The starting design was a 94-residue helical minibinder against a TfoX N-terminal domain-containing protein from a bacterium of the FCB group.

Target: MAADGSLTRRVRAALAHIPQVEEKAMFGGRVFMVNGKMCMSVGHDRLMCRVDPAIHESVLERNGCRTVVMGGRSYRGYVYVNEAGLATREDFDYWVGLALGNNAKAKPSARRRPK

Starting design: YPLTEESRRMAREIVRLLREANPGITEAEAEKYLREFEEVAREYGRIVLRALLRFARRQGPRLTIQMIHDYYTVLLGLPDEGPAALEAEDAADQ

The binder's helix 4 lay across the target's strands, over Val31, Met38 and Met48. Together with helix 2 it enclosed target Met26 and Phe27, while helix 5 offered acidic side chains to target Arg73. All structures and changes in binding described here were computed, not measured. Each step made swaps in the template, meaning the best binder up to that point.

## Step 1: Q66R + D70Y

Binder Gln66 rested against target His44. Binder Asp70 formed a salt bridge with target Arg46, hydrogen-bonded to Tyr80 and touched Met48. The predicted binding outlook was strongly negative. No reliable pose emerged, so any explanation is tentative, but removing an acid and adding a base near target Arg46 may have been unfavorable.

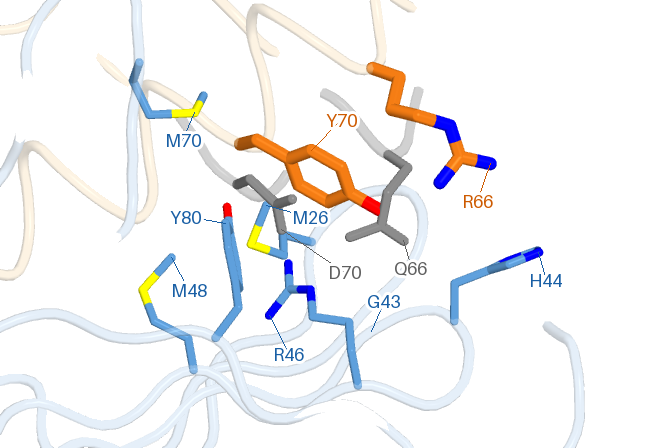
Q66R + D70Y near target His44, Arg46 and Tyr80, with old side chains gray, new ones orange and target residues blue. The close-ups each come from a single predicted structure, whose polar contacts are dashed; some don't hold up in repeat predictions, and the text doesn't count them.

## Step 2: I68W + Y71W

Binder Ile68 touched target Phe27, and binder Tyr71 touched target Met70. The pair was predicted to make a looser binder. Both tryptophans kept those partners, but binder Tyr44 lost its hydrogen bond to target Lys24. The added bulk may have shifted the fit.

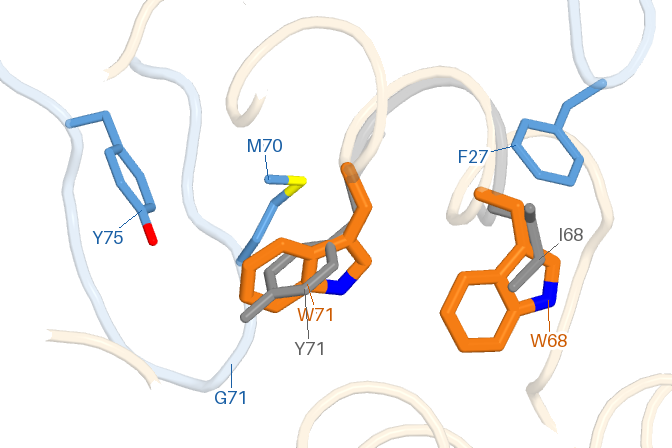
I68W + Y71W beside target Phe27 and Met70.

## Step 3: V40A + Y72T

Binder Val40 and Tyr72 both met target Phe27, with the tyrosine also reaching Met26 and Val31. These swaps tended to worsen modelled binding. Ala40 had no steady partner and Thr72 fell short of target Val31, suggesting that smaller side chains left this greasy patch underfilled.

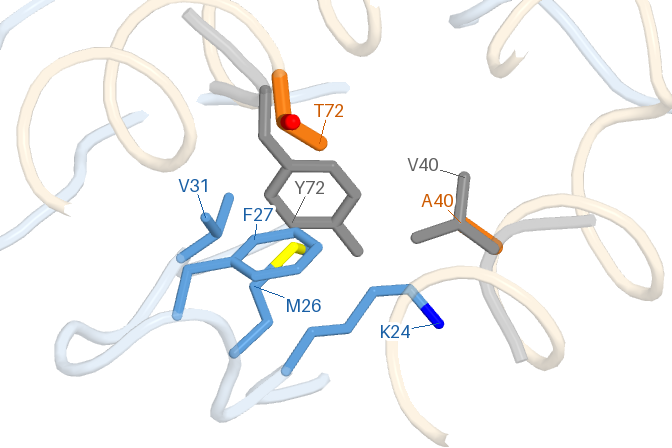
V40A + Y72T around target Met26, Phe27 and Val31.

## Step 4: Y44E + H69F

Binder Tyr44 hydrogen-bonded to target Lys24. Binder His69 bonded to the backbone of target Met26 and touched Phe27, Gly29 and Arg30. The variant showed a gain in predicted affinity and became the template.

Glu44 formed salt bridges with target Lys24, Arg111 and Arg112. Phe69 gave up the backbone bond but extended to target Val31, Ser41, Val42 and Gly43. Better charge matching and nonpolar cover of the strands could each have helped.

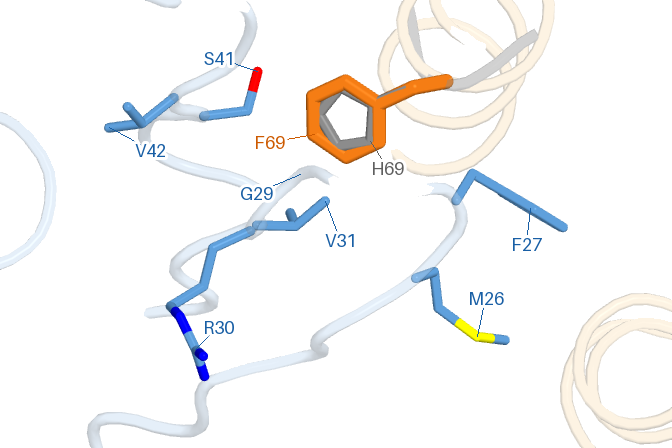
H69F among target Phe27, Gly29, Val31 and Ser41.

## Step 5: F37W + D70L

Binder Phe37 leaned on target Phe27, and binder Asp70 held target Arg46 and Tyr80. The computed outlook was sharply negative. Trp37 still met target Phe27, but Leu70 touched only target Met70. Losing the acid's polar bonds was the likelier cause.

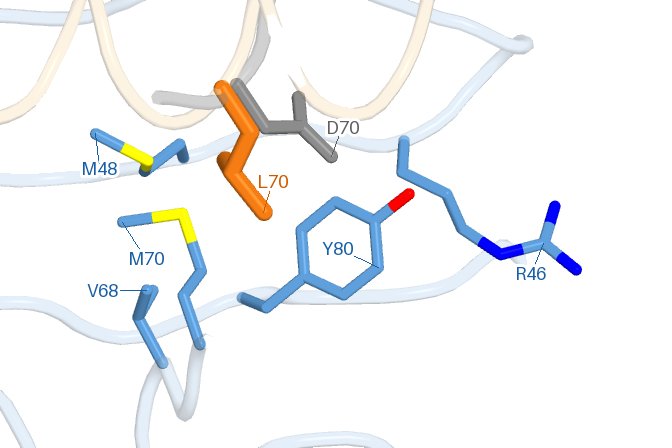
D70L near target Arg46, Met70 and Tyr80.

## Step 6: K32H + L76M

Binder Lys32 grazed target Gly28, while binder Leu76 sat on target Val31 and Met38. The binder was predicted to be neither tighter nor looser, and the template stayed. His32 found no lasting partner, and Met76 met target Lys24, Met33 and Met38. One flexible hydrophobic residue apparently substituted for another.

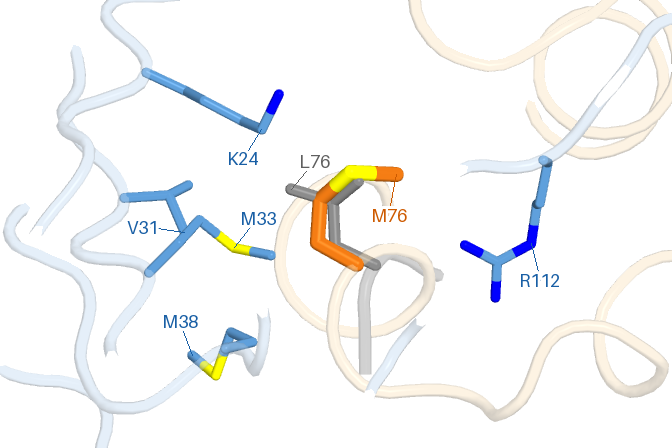
L76M beside target Lys24, Met33 and Met38.

## Step 7: E44D + Y71W

Binder Glu44 paired with target Lys24, Arg111 and Arg112, and binder Tyr71 touched target Met70. These swaps tended to leave modelled binding alone and were not kept. Asp44 retained the bridge to target Lys24, while Trp71 reached target Met70 and Tyr75. Tolerance of Y71W here hints that I68W was the costly swap in step 2, although the template differed.

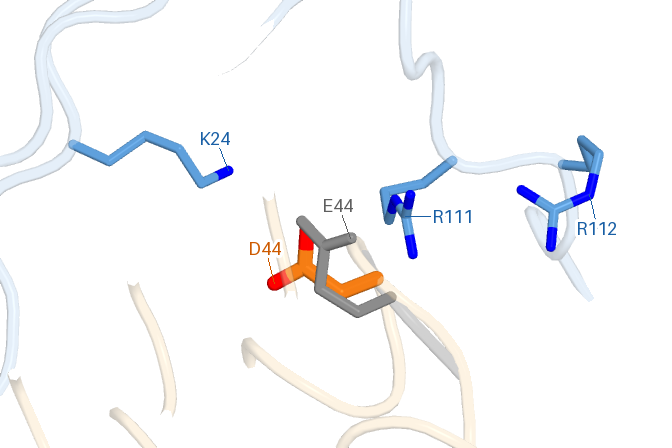
E44D near target Lys24, Arg111 and Arg112.

## Step 8: V40Y + L76E

Binder Val40 contacted target Phe27, and binder Leu76 covered target Val31 and Met38. The variant showed a loss in predicted affinity. Tyr40 met target Met26 instead, and Glu76 turned to target Lys24 and Arg112. The new salt bridges seemingly did not repay the lost hydrophobic contacts.

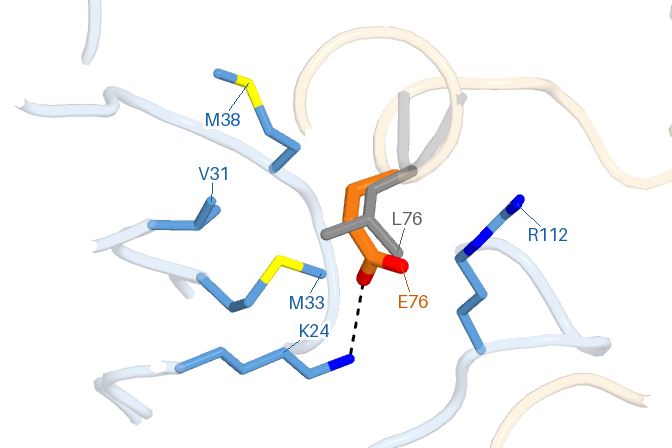
L76E among target Lys24, Val31, Met38 and Arg112.

## Step 9: E36V + T73Y

Binder Glu36 touched target Met26 and Phe27 and hydrogen-bonded to the latter's backbone. Binder Thr73 sat against target Met38, Ser41 and Met48. The predicted outlook was heavily negative. Val36 could not make the bond, Tyr73 spread toward target Met26 and Val31, and binder Phe37, Val40 and Ile65 all left target Phe27. Either swap could have disturbed the pocket around that ring.

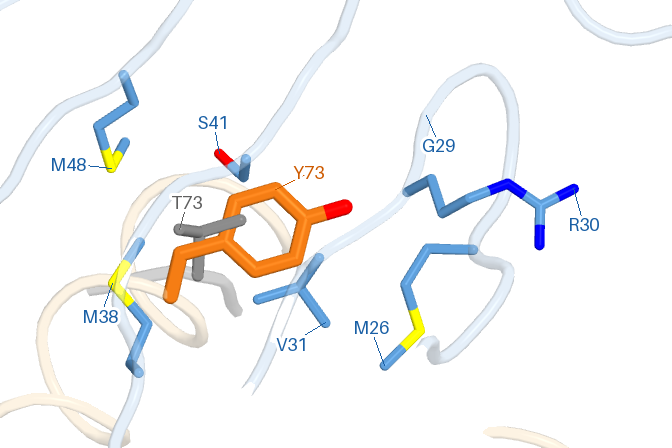
T73Y among target Met26, Val31, Ser41 and Met48.

## Step 10: E44D + D80T

Binder Glu44 bridged to target Lys24, Arg111 and Arg112, and binder Asp80 bonded to target Ser109 and Arg111. Predicted binding was about as tight as before, so the template stood. Asp44 merely touched target Arg111, and Thr80 brushed target Ala110. These polar links, mostly to the target's C-terminal tail, appeared dispensable.

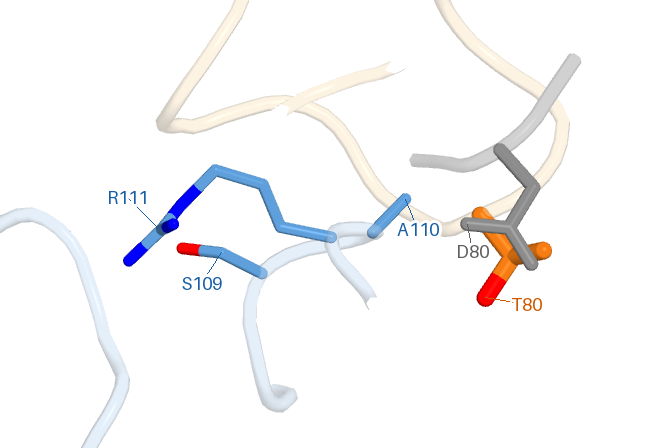
D80T beside target Ser109, Ala110 and Arg111.

## Step 11: K32E + F69H

Binder Lys32 lay just within reach of target Gly28, and binder Phe69 spanned the target from Phe27 to Gly43. The pair tended to weaken computed binding. Glu32 touched target Met1. His69 regained the bond to target Met26 but lost Phe27, Val31 and the Ser41 strand. This supports a hydrophobic residue at 69, though K32E may have contributed.

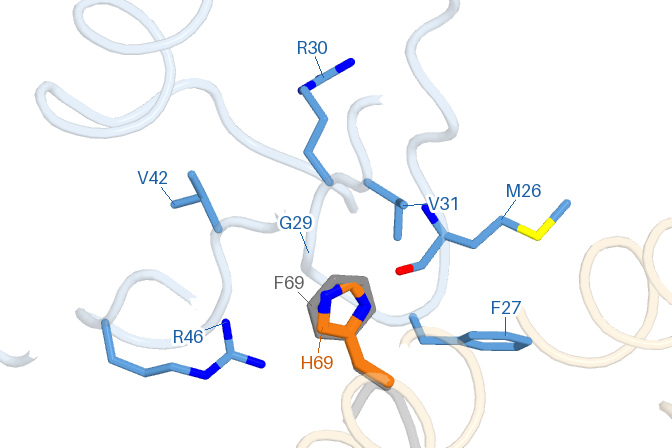
F69H near target Met26, Gly29 and Arg30.

## Step 12: E36F + D70M

Binder Glu36 bonded to the backbone of target Phe27, and binder Asp70 to target Arg46 and Tyr80. The variant suffered a large loss in predicted affinity. Phe36 still touched target Met26 and Phe27, and the new methionine met target Met70 and Tyr80, but the polar bonds were gone. Nonpolar contact seemed a poor replacement.

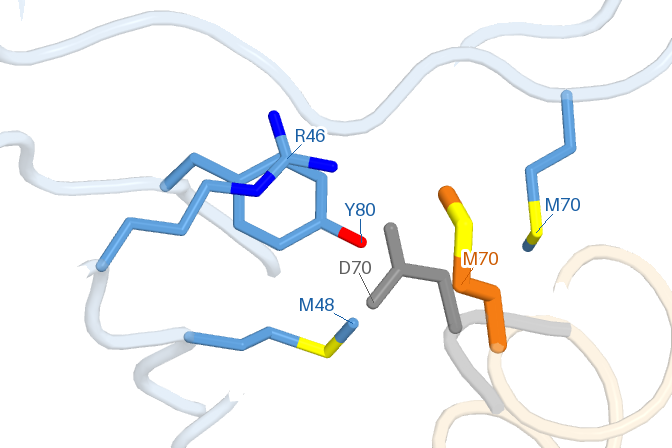
D70M near target Arg46, Met70 and Tyr80.

## Step 13: L78K + D93H

Binder Leu78 made a backbone hydrogen bond to target Arg111, and binder Asp93 had no steady partner. The predicted outlook was positive, and this variant became the template.

Lys78 lay against target Tyr75, and His93 hydrogen-bonded to that same tyrosine. Binder Asp80 also gained a salt bridge with target Arg50. Shifting contacts from the tail to the folded domain may explain the gain, but neither swap was tested alone.

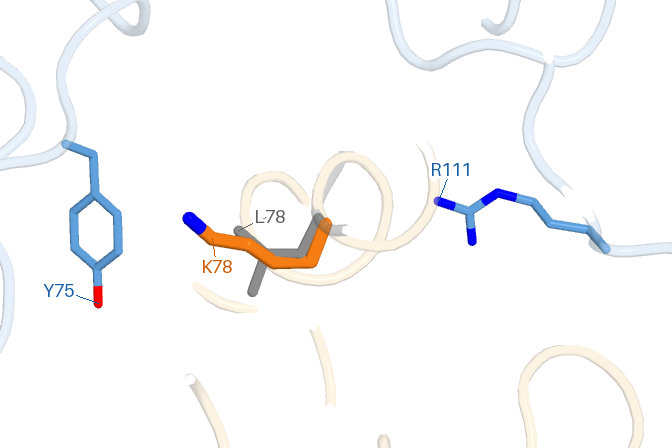
L78K with target Tyr75 and Arg111.

## Step 14: D70G + G77D

Binder Asp70 was paired with target Arg46 and Tyr80, while binder Gly77 skimmed target Met38, Arg50 and Tyr78. The swaps were predicted to loosen binding. Gly70 made only faint contact, whereas Asp77 bridged to target Arg50 and hydrogen-bonded to Tyr78. The new acid may have offset part of the loss of the old one.

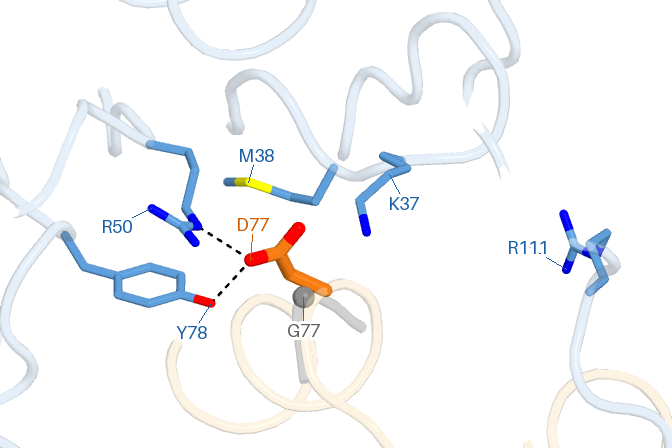
G77D beside target Met38, Arg50 and Tyr78.

## Step 15: E36V + V40I

Binder Glu36 and Val40 both touched target Met26 and Phe27, with the glutamate bonded to the backbone. These swaps greatly worsened modelled binding. Val36 kept only a nonpolar contact with target Phe27, and Ile40 scarcely reached target Met26. As in steps 9 and 12, the missing backbone bond was a plausible cause.

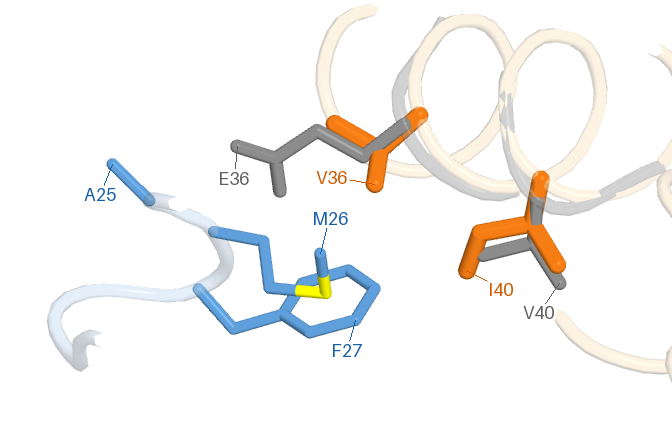
E36V + V40I beside target Met26 and Phe27.

## Step 16: Q66H + F69L

Binder Gln66 touched target His44, and binder Phe69 covered target Phe27, Gly29 and the neighboring strands. Predicted affinity was essentially unchanged, and the template remained. His66 kept the same partner, while Leu69 retained only target Phe27 and Gly29. Hydrophobic character at 69 may therefore matter more than the ring's full reach.

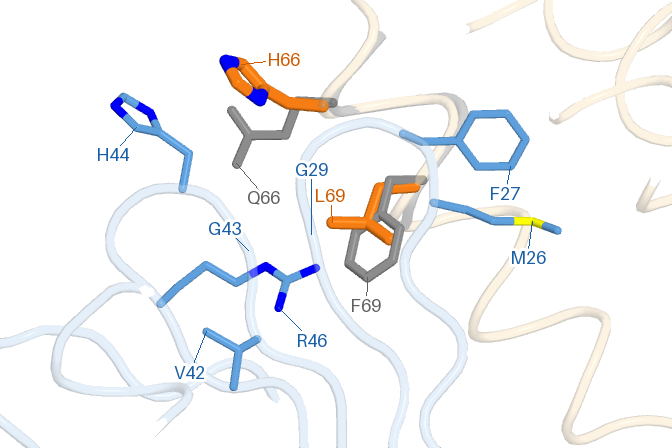
Q66H + F69L near target Phe27, Gly29 and His44.

## Step 17: E39G + E89R

Binder Glu39 rested on target Met26. Binder Glu89 formed a salt bridge with target Arg73 and a hydrogen bond with Tyr75. The computed outlook was negative. Gly39 lost its contact, and Arg89 put positive charge beside target Arg73. Repulsion probably played a part, and glycine may also have destabilized helix 2.

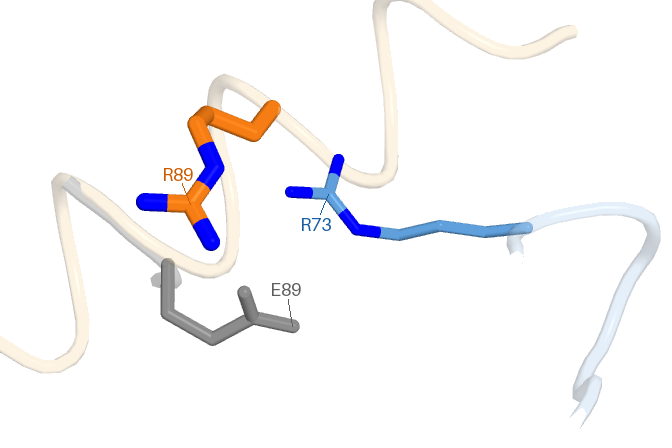
E89R near target Arg73, with the old binder overlaid on the new pose.

## Step 18: E44R + D70T

Binder Glu44 paired with target Lys24, and binder Asp70 with target Arg46 and Tyr80. A much looser binder was predicted. Arg44 touched only target Arg111. Thr70 kept the hydrogen bond to target Tyr80 but not the salt bridge, suggesting that charge matters there, although the reversal at 44 could share responsibility.

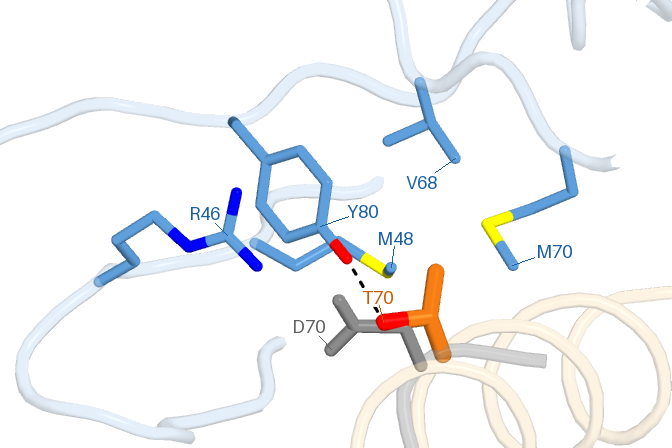
D70T near target Arg46, Met48 and Tyr80.

## Step 19: F37Y + E89L

Binder Phe37 touched target Phe27, and binder Glu89 held target Arg73 and Tyr75. The pair tended to reduce predicted binding. Tyr37 kept its contact, but Leu89 hardly reached either former partner. With step 17, this pointed to a preference for an acid at 89.

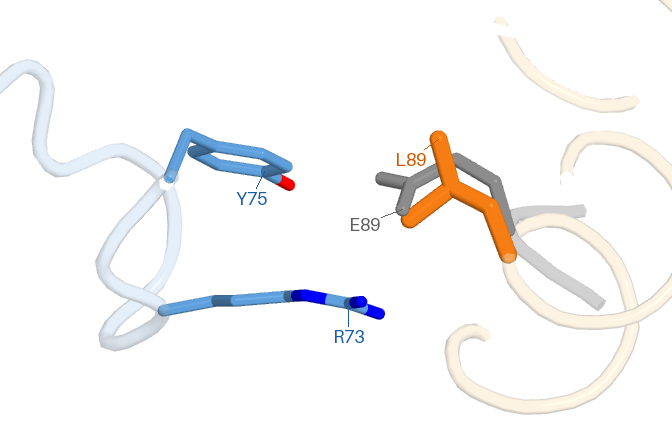
E89L beside target Arg73 and Tyr75.

## The resulting design

The best design overall came from step 13 and carried Y44E + H69F + L78K + D93H. It was predicted to bind better than the start, with a confidently modelled interface.

Final design: YPLTEESRRMAREIVRLLREANPGITEAEAEKYLREFEEVAREEGRIVLRALLRFARRQGPRLTIQMIFDYYTVLLGKPDEGPAALEAEDAAHQ

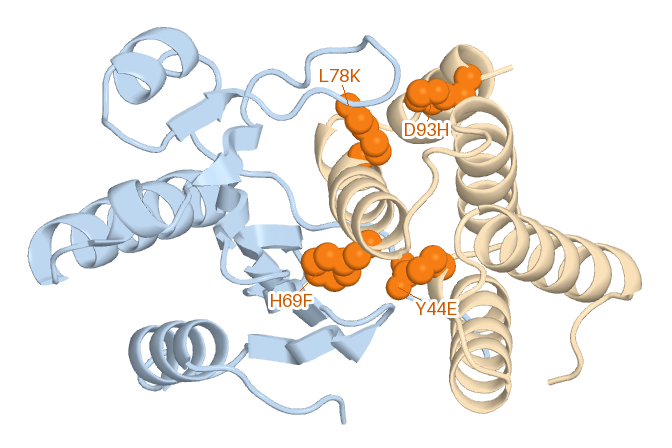
The final complex, with the target pale blue, the binder pale orange and side chains that differ from the start as orange spheres.

## What the target wants

The predictions favor a close-fitting hydrophobic core around target Met26, Phe27 and the adjoining strands. Binder Phe37, Val40, Ile65, Ile68 and Tyr72 supply much of it, with Phe or Leu at 69, a small Thr at 73 and Leu or Met at 76.

Around that core, they favor binder Asp70 facing target Arg46 and Tyr80, Glu36 bonded to the backbone of target Phe27, and Glu89 facing target Arg73. Every variant that replaced one of these acids fared worse in the models. Glu or Asp suited binder position 44 near target Lys24, and binder Lys78 with His93 was favored beside target Tyr75.

Designs should probably avoid nonpolar or basic replacements for those acids, resized side chains at binder position 40, extra bulk at 68 or 73, and charge at 76. Contacts with the target's tail appeared to offer little. Because swaps always came in pairs, these single-position preferences remain inferences.